# Designing a minibinder against a DUF4440 domain-containing protein

The target is a DUF4440 domain-containing protein from the fungal group leotiomyceta, and the sequence used may be just one domain of it.

Target sequence: MADDKTAITSLLRSYQTALNASSTSSVLELYTSDGVFMAQNFSTAVGTEAIAAAYDKTFAMITLSVDFDIIEIVPMNGEYAFARTASAGKVQLKSGGESAEVNQELFVLRKENGDWKIARYCFSSTLPPH

The binder is an 89-residue minibinder with four helices.

Starting sequence: GREEKIRELIRRLEFFLEIAEEVEKPAAIESIKREIAILEKMLANGGTEEDDEAIAKYRKKLKILEKAYREQGEDDKEAVLIVFFIIFP

Modelled complex:
Amino acid sequence: MADDKTAITSLLRSYQTALNASSTSSVLELYTSDGVFMAQNFSTAVGTEAIAAAYDKTFAMITLSVDFDIIEIVPMNGEYAFARTASAGKVQLKSGGESAEVNQELFVLRKENGDWKIARYCFSSTLPPH
Amino acid sequence: GREEKIRELIRRLEFFLEIAEEVEKPAAIESIKREIAILEKMLANGGTEEDDEAIAKYRKKLKILEKAYREQGEDDKEAVLIVFFIIFP
């Protein structure tokens, strides 16, 4: 339980680092082999190939500078957990300009070969519409 | 004048609406239609001095979006919609 929370915290910090580095390969290492990425406004990306394509498209267009606030980590058994986060930061558009990025996130986490990984990830903006 | 500027902005958004329709992305279609509807309401009210700030913001956003299309979106039209959702949240 305590060891799991520490490991999950490290996983989430690695995810933050991978996003801020625009590194698709680093992101993929953090997902389970059957991972699912549910980006706001886009079709669900199922599995490693679709996830890689989604992150490649994202990093081709933007650079992220975000910080995750870990709100809760809830281990459910030795195999599954979930985490709820709030992120904030900036998006630099490669086509010009900068925008705020403010999200809430849910992570479903699972051990894969003894390591905590992201099994399901969903986020949505907490910025008001227009 | 203001009306011509607003009509130009609508035409430029309609280009991206066609892109969103081509790639069959319902969320983008609806969001672009919403922006067009805002501009159409502005035009229906005659376009006033109070609209000038909004017009300038739409022009700035469209320049960013159009640059993204030229640089990446011709090869991957879905990727330009990432920029759309960031600048029209």

The site on the target takes in a loop bearing N41 and F42, a helical stretch from K57 to M61, and the strand residues I62, V91 and L93. It also includes the turn around S95 and the C-terminal H130. All binding effects described here are estimated from modeled structures, and none has been tested by experiment.

Each step makes one or more replacements in the parent sequence, meaning the best design so far. Replacements always refer to the binder.

## Around the target's helix

Step 1 makes Q72H in helix 3, where the glutamine rests against target M61. With Q72H, the binder is predicted to bind about as before. Histidine keeps the M61 contact, which suggests that either medium-sized polar side chain can serve here. The parent sequence keeps Q72.

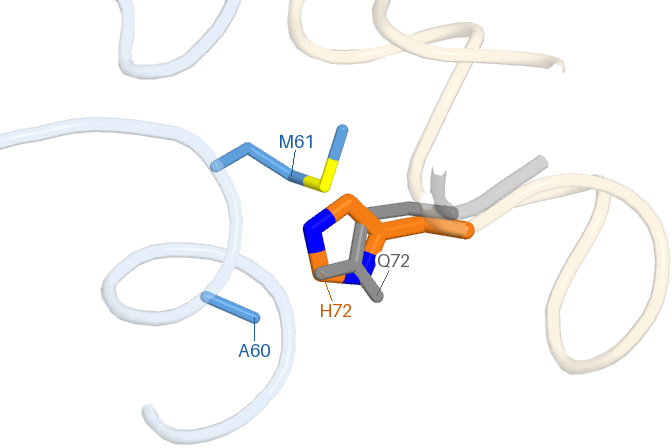
Q72H beside target A60 and M61, with the old side chain in gray, the new one in orange and target residues in blue. Only one of the repeated predictions is pictured each time, with dashes for its possible hydrogen bonds; a bond that most other predictions lack is treated as absent in the text.

Step 2 makes K25R+E71V+A79Q+L81I. Loop residue K25 hydrogen-bonds to target S43, and E71 in helix 3 grazes target K94 and S95. In helix 4, A79 and L81 lie against target M61 and F42, respectively. Carrying these replacements, the binder is greatly impaired in predicted binding, and they are dropped. No reliable binding position emerges. Glutamine may crowd the space that alanine fits, but its effect cannot be separated from the others.

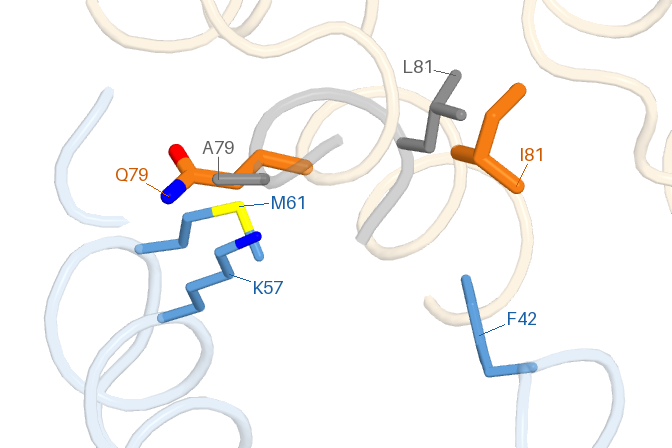
A79Q and L81I with target F42, K57 and M61.

## Positions outside the contact surface

Step 3 tries K60E, at a helix 3 position with no lasting target contact. Binding holds roughly steady, per model. The glutamate does not engage the target either, which probably explains why reversing the charge matters so little. The parent sequence stays as it is.

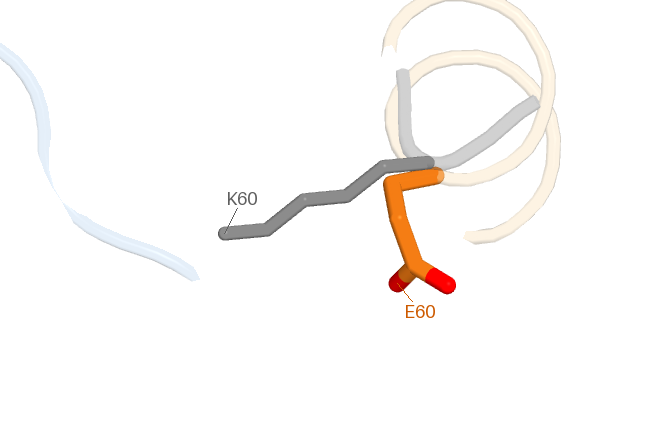
K60E, with no target residue near enough to draw.

Step 4 makes L9Q+I19V+K57E+K77P. Binder L9 and I19 are in helix 1, K57 is in helix 3 and K77 is in helix 4, and none touches the target consistently. This binder should bind more avidly than the parent sequence, by prediction, and it becomes the new parent. The new residues also lack steady contacts, so the interface does not explain the gain. An indirect effect on the binder's shape is possible.

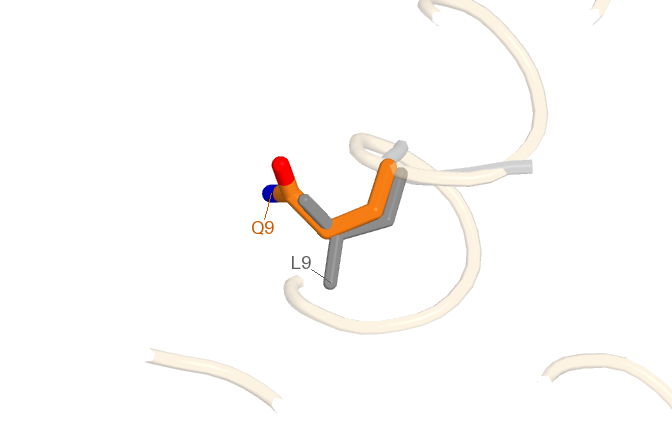
L9Q, with no target residue within drawing range.

## Helices 3 and 4 across the center of the site

Step 5 makes I64Q in helix 3. The isoleucine lies against target S95 and G96 and has a backbone hydrogen bond with S95. With I64Q, the modeled complex seems more loosely bound, so I64 stays. Glutamine only brushes target L93, S95, G96 and G97, and a new hydrogen bond from binder K67 to the S95 backbone does not make up the difference. The branched, nonpolar isoleucine probably seats this turn better than a flexible amide does.

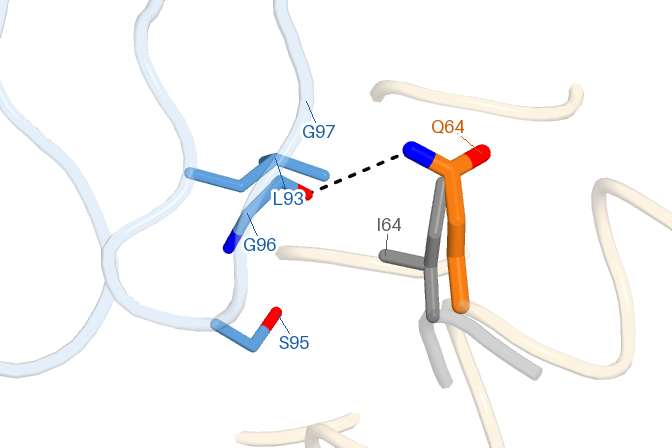
I64Q with target L93, S95, G96 and G97.

Step 6 makes I64F+A68G+E78R+F85H. I64 holds the target's S95 turn, and nearby A68 lightly touches target M61 and S95. In helix 4, E78 forms a salt bridge with target K57, and F85 covers target N41 and F42. With this set, the binder is expected to bind far less avidly, and the parent is retained. The variant cannot be placed with confidence. Arginine would put a positive charge near the target's lysine and glycine tends to weaken helices, though neither is tested alone.

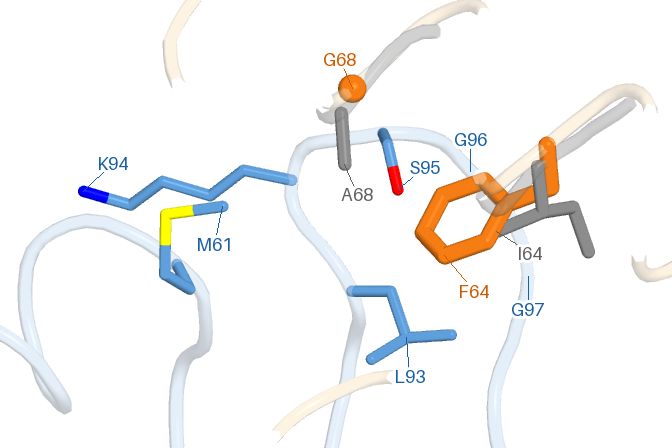
I64F and A68G, overlaid on the parent's pose, with target M61 and L93 through G97.

Step 7 makes Q72Y. In the current parent, Q72 contacts target M61 and also hydrogen-bonds to the backbone of target A60. Carrying Q72Y, the binder is impaired in predicted binding, and the replacement is discarded. Tyrosine keeps the M61 contact but loses the hydrogen bond. That loss may contribute, although histidine was tolerated without the bond in an earlier parent, so tyrosine's greater bulk may matter too.

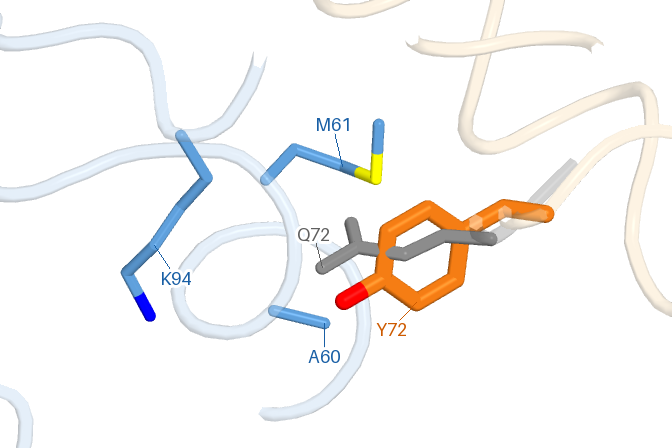
Q72Y with target A60, M61 and K94.

Step 8 tries A68L+Q72W+L81G+F85Y. A68 skims target M61 and S95, Q72 engages target A60 and M61, and L81 and F85 share target F42, with F85 also reaching N41. Binding drops sharply, per model, and the set is rejected. There is no dependable pose to inspect. Plausibly, glycine strips nonpolar cover from F42 while the larger residues at 68 and 72 crowd M61.

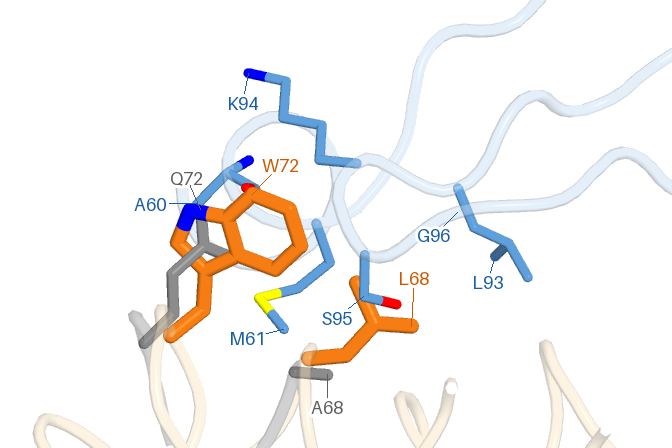
Q72W and A68L, overlaid on the parent's pose, with target A60, M61 and L93 through G96.

Step 9 makes V80L+I82F+V83L+I86L, all in helix 4. V80 just reaches target M61, and I82 sits against target F42, K57 and T58. V83 meets target M61 and L93, while I86 meets target I62, V91 and L93. By prediction, this binder should bind far less avidly than the parent sequence, which is kept. Its placement on the target is uncertain. Every replacement is still hydrophobic, so the likely lesson is that this surface also selects for size and shape.

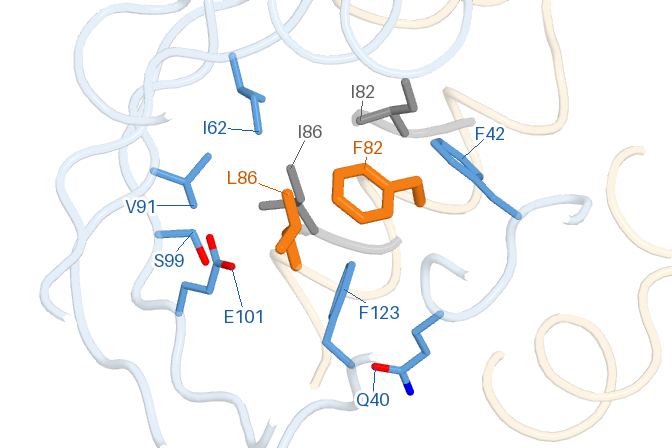
I86L and I82F with target residues including F42, I62, V91 and S99.

## The N41–F42 loop and its surroundings

Step 10 makes K25N in the loop after helix 1. In this parent, the lysine has only a glancing contact with target S43. With K25N, the modeled complex seems much more tightly bound, and the variant becomes the parent sequence. N25 hydrogen-bonds to the backbone of target N41, and binder E78 now leans on target F42. The short amide probably suits a nearby backbone group, and it has less flexibility to lose on binding than lysine has.

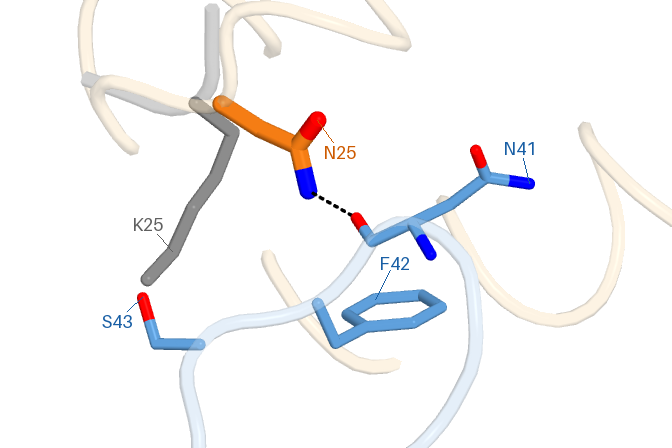
K25N with target N41, F42 and S43.

Step 11 makes R34S+Q72M+E78K+I87N. R34 in helix 2 grazes target H130, and I87 in helix 4 grazes target L93. Q72 and E78 rest on target M61 and F42, respectively. With these replacements, the model suggests the binder may well bind far less avidly, so they are not kept. No trustworthy arrangement is found. Lysine at 78 could repel target K57, and asparagine is a poor partner for a leucine, but the cause is not isolated.

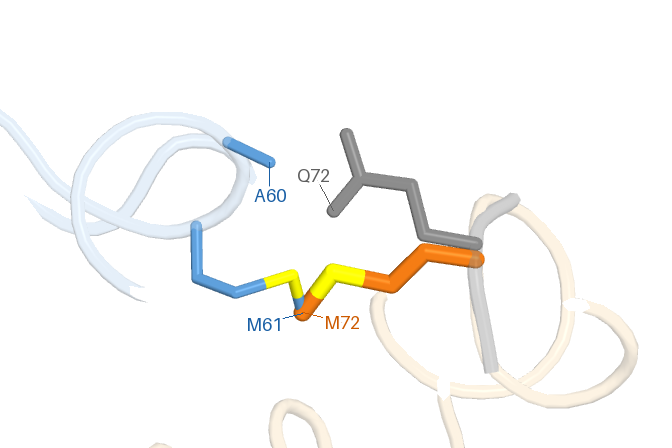
Q72M, overlaid on the parent's pose, with target A60 and M61.

Step 12 makes Q72M+E78M+V83W+F85N. Q72 touches target M61, E78 touches target F42, V83 fits against target M61 and L93, and F85 covers target N41 and F42. Carrying this set, the binder is severely impaired in computed binding, and the parent stands. The model settles on no clear pose. Tryptophan may be too large for valine's space, while asparagine removes an aromatic partner for F42.

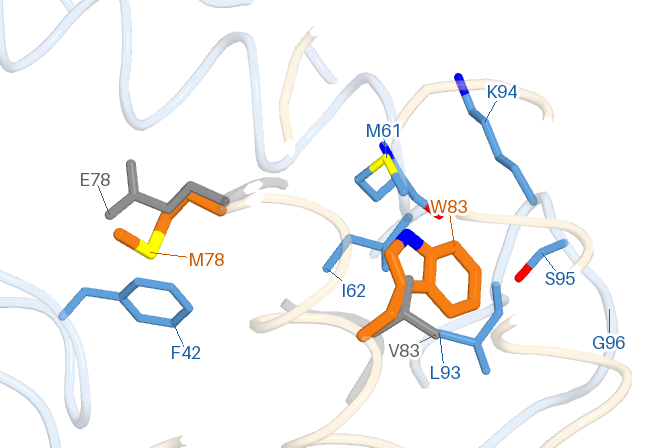
V83W and E78M, overlaid on the parent's pose, with target residues including F42, M61, I62 and L93.

Step 13 tries F85V, changing only the ring that lies over target N41 and F42. Binding drops, per model, and F85 is retained. Valine still reaches both residues. It presumably offers them less surface, and it cannot make the ring-to-ring interactions available to two phenylalanines.

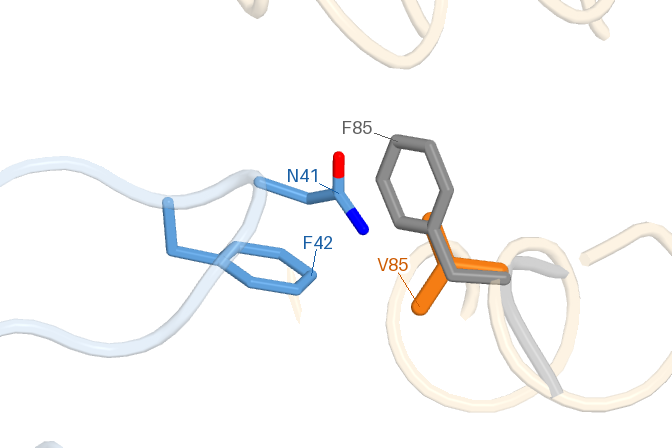
F85V with target N41 and F42.

## Helix 1 and the wider interface

Step 14 makes E18K in helix 1, where the glutamate has no persistent target contact. The binder with E18K is predicted to bind about as avidly as the parent sequence, which is unchanged. Lysine also stays clear of the target, so the charge here probably has little bearing on the interface.

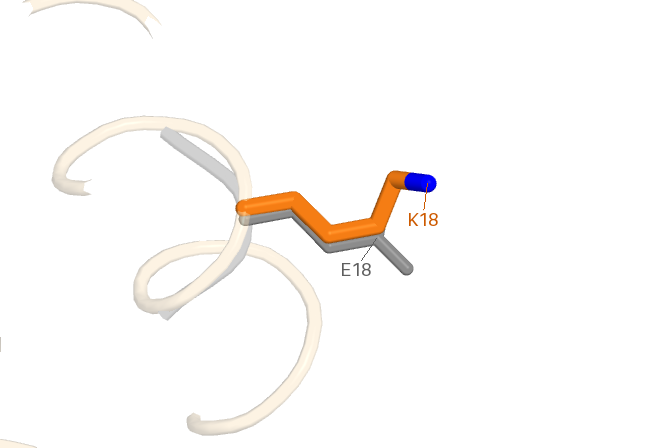
E18K, with no target residue close enough to show.

Step 15 makes E35M+I64H+E78R+F85D. E35 in helix 2 brushes target H130, I64 holds the target's S95 turn, and E78 and F85 lie against the target's F42 loop. With these replacements, the modeled complex seems far more loosely bound, and they are set aside. The pose is too uncertain for contacts to be read. Polar residues at 64 and 85 are plausible causes, since both positions were sensitive to single replacements.

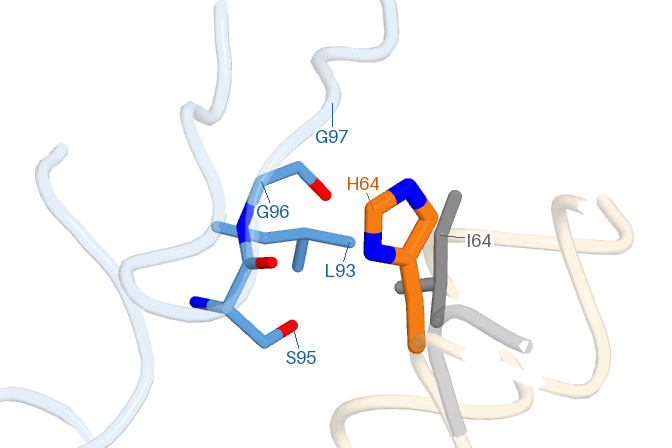
I64H with target L93, S95, G96 and G97.

## Helix 4 and its flanks

Step 16 makes K67M+D76E+A79S+I86L. K67 in helix 3 lies against target S95, and loop residue D76 forms a salt bridge with target K57. A79 contacts target K57 and M61, and I86 contacts target I62 and L93. With this set, the binder is expected to bind less avidly, so the parent is kept.

M67 still meets S95, but E76 loses the salt bridge and S79 keeps only M61. L86 trades L93 for target V91 and E101 and adds a backbone hydrogen bond with target S99. Elsewhere, binder P89 gains a backbone hydrogen bond with target H130, while binder I64 loses its packing against S95. The losses apparently outweigh the gains, and the change at 76 suggests that keeping a charge need not preserve a salt bridge.

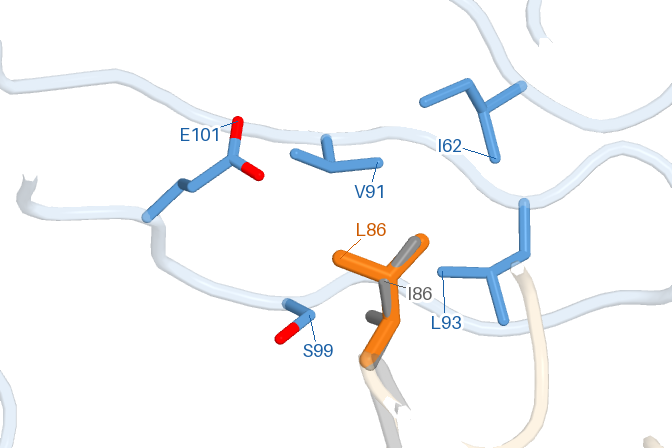
I86L with target I62, V91, L93, S99 and E101.

Step 17 makes K60E+Q72H+F84Y+I87L. K60 and the helix 4 residue F84 have no steady target partner, Q72 rests on target M61, and I87 only grazes target L93. Carrying this set, the binder is improved in predicted binding, and all four replacements are adopted.

L87 now sits against L93, H72 keeps M61, and E60 and Y84 make no steady contact. At the binder's tail, F88 meets target H130, and P89 forms a backbone-to-backbone hydrogen bond with it. K60E and Q72H were each neutral in the starting design, which points tentatively to I87L or F84Y. Leucine's different branching may help it reach L93, but no variant isolates this.

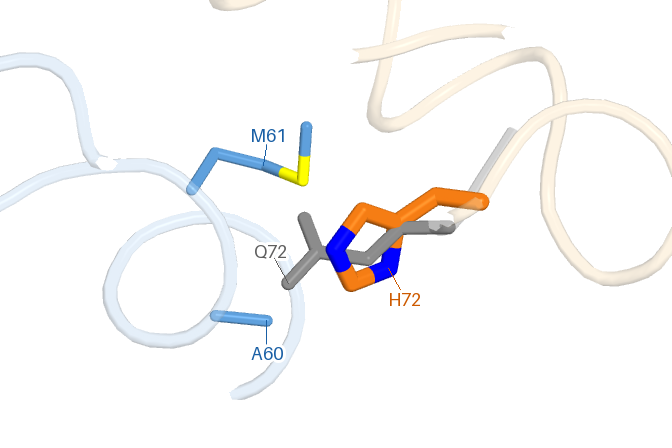
Q72H with target A60 and M61.

## The whole interface

The best design overall comes from step 17 and is predicted to bind far better than the start, with a confidently modeled interface. It carries L9Q+I19V+K25N+K57E+K60E+Q72H+K77P+F84Y+I87L.

Final sequence: GREEKIREQIRRLEFFLEVAEEVENPAAIESIKREIAILEKMLANGGTEEDDEAIAEYREKLKILEKAYREHGEDDPEAVLIVYFILFP

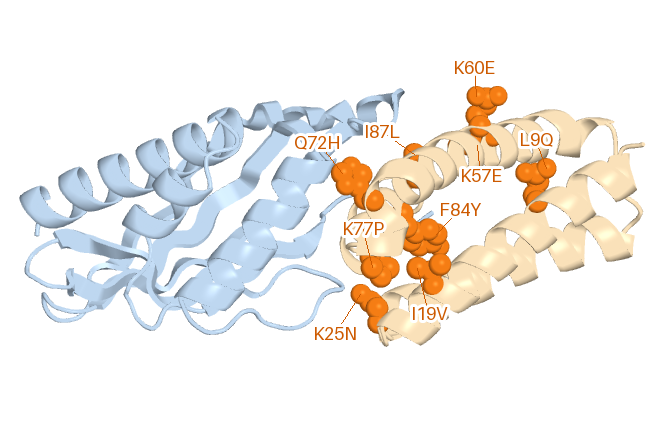
The final complex, with the target in pale blue, the binder in pale orange and side chains that differ from the start as orange spheres.

The predictions favor a closely fitted nonpolar face on helix 4. Binder L81, I82 and an aromatic F85 gather around target F42, while the small A79 and V83 meet target M61. Binder I86 and L87 cover the hydrophobic strand residues around target L93, and the branched I64 in helix 3 holds the target's S95 turn.

Around this core, they favor well-placed polar groups. Asparagine at 25, bonded to the target's N41 backbone, gives the clearest single gain. Acidic D76 and E78 pair with target K57, and either glutamine or histidine suits position 72. Binder E35, Y58, K61 and the tail surround target H130, although their individual worth is untested.

The predictions argue most directly against glutamine at 64, tyrosine at 72 and shrinking F85 to valine. With less certainty, because the evidence comes from combined replacements, they also disfavor enlarging the helix 4 core residues, making them polar, or placing a positive charge at 78 beside target K57.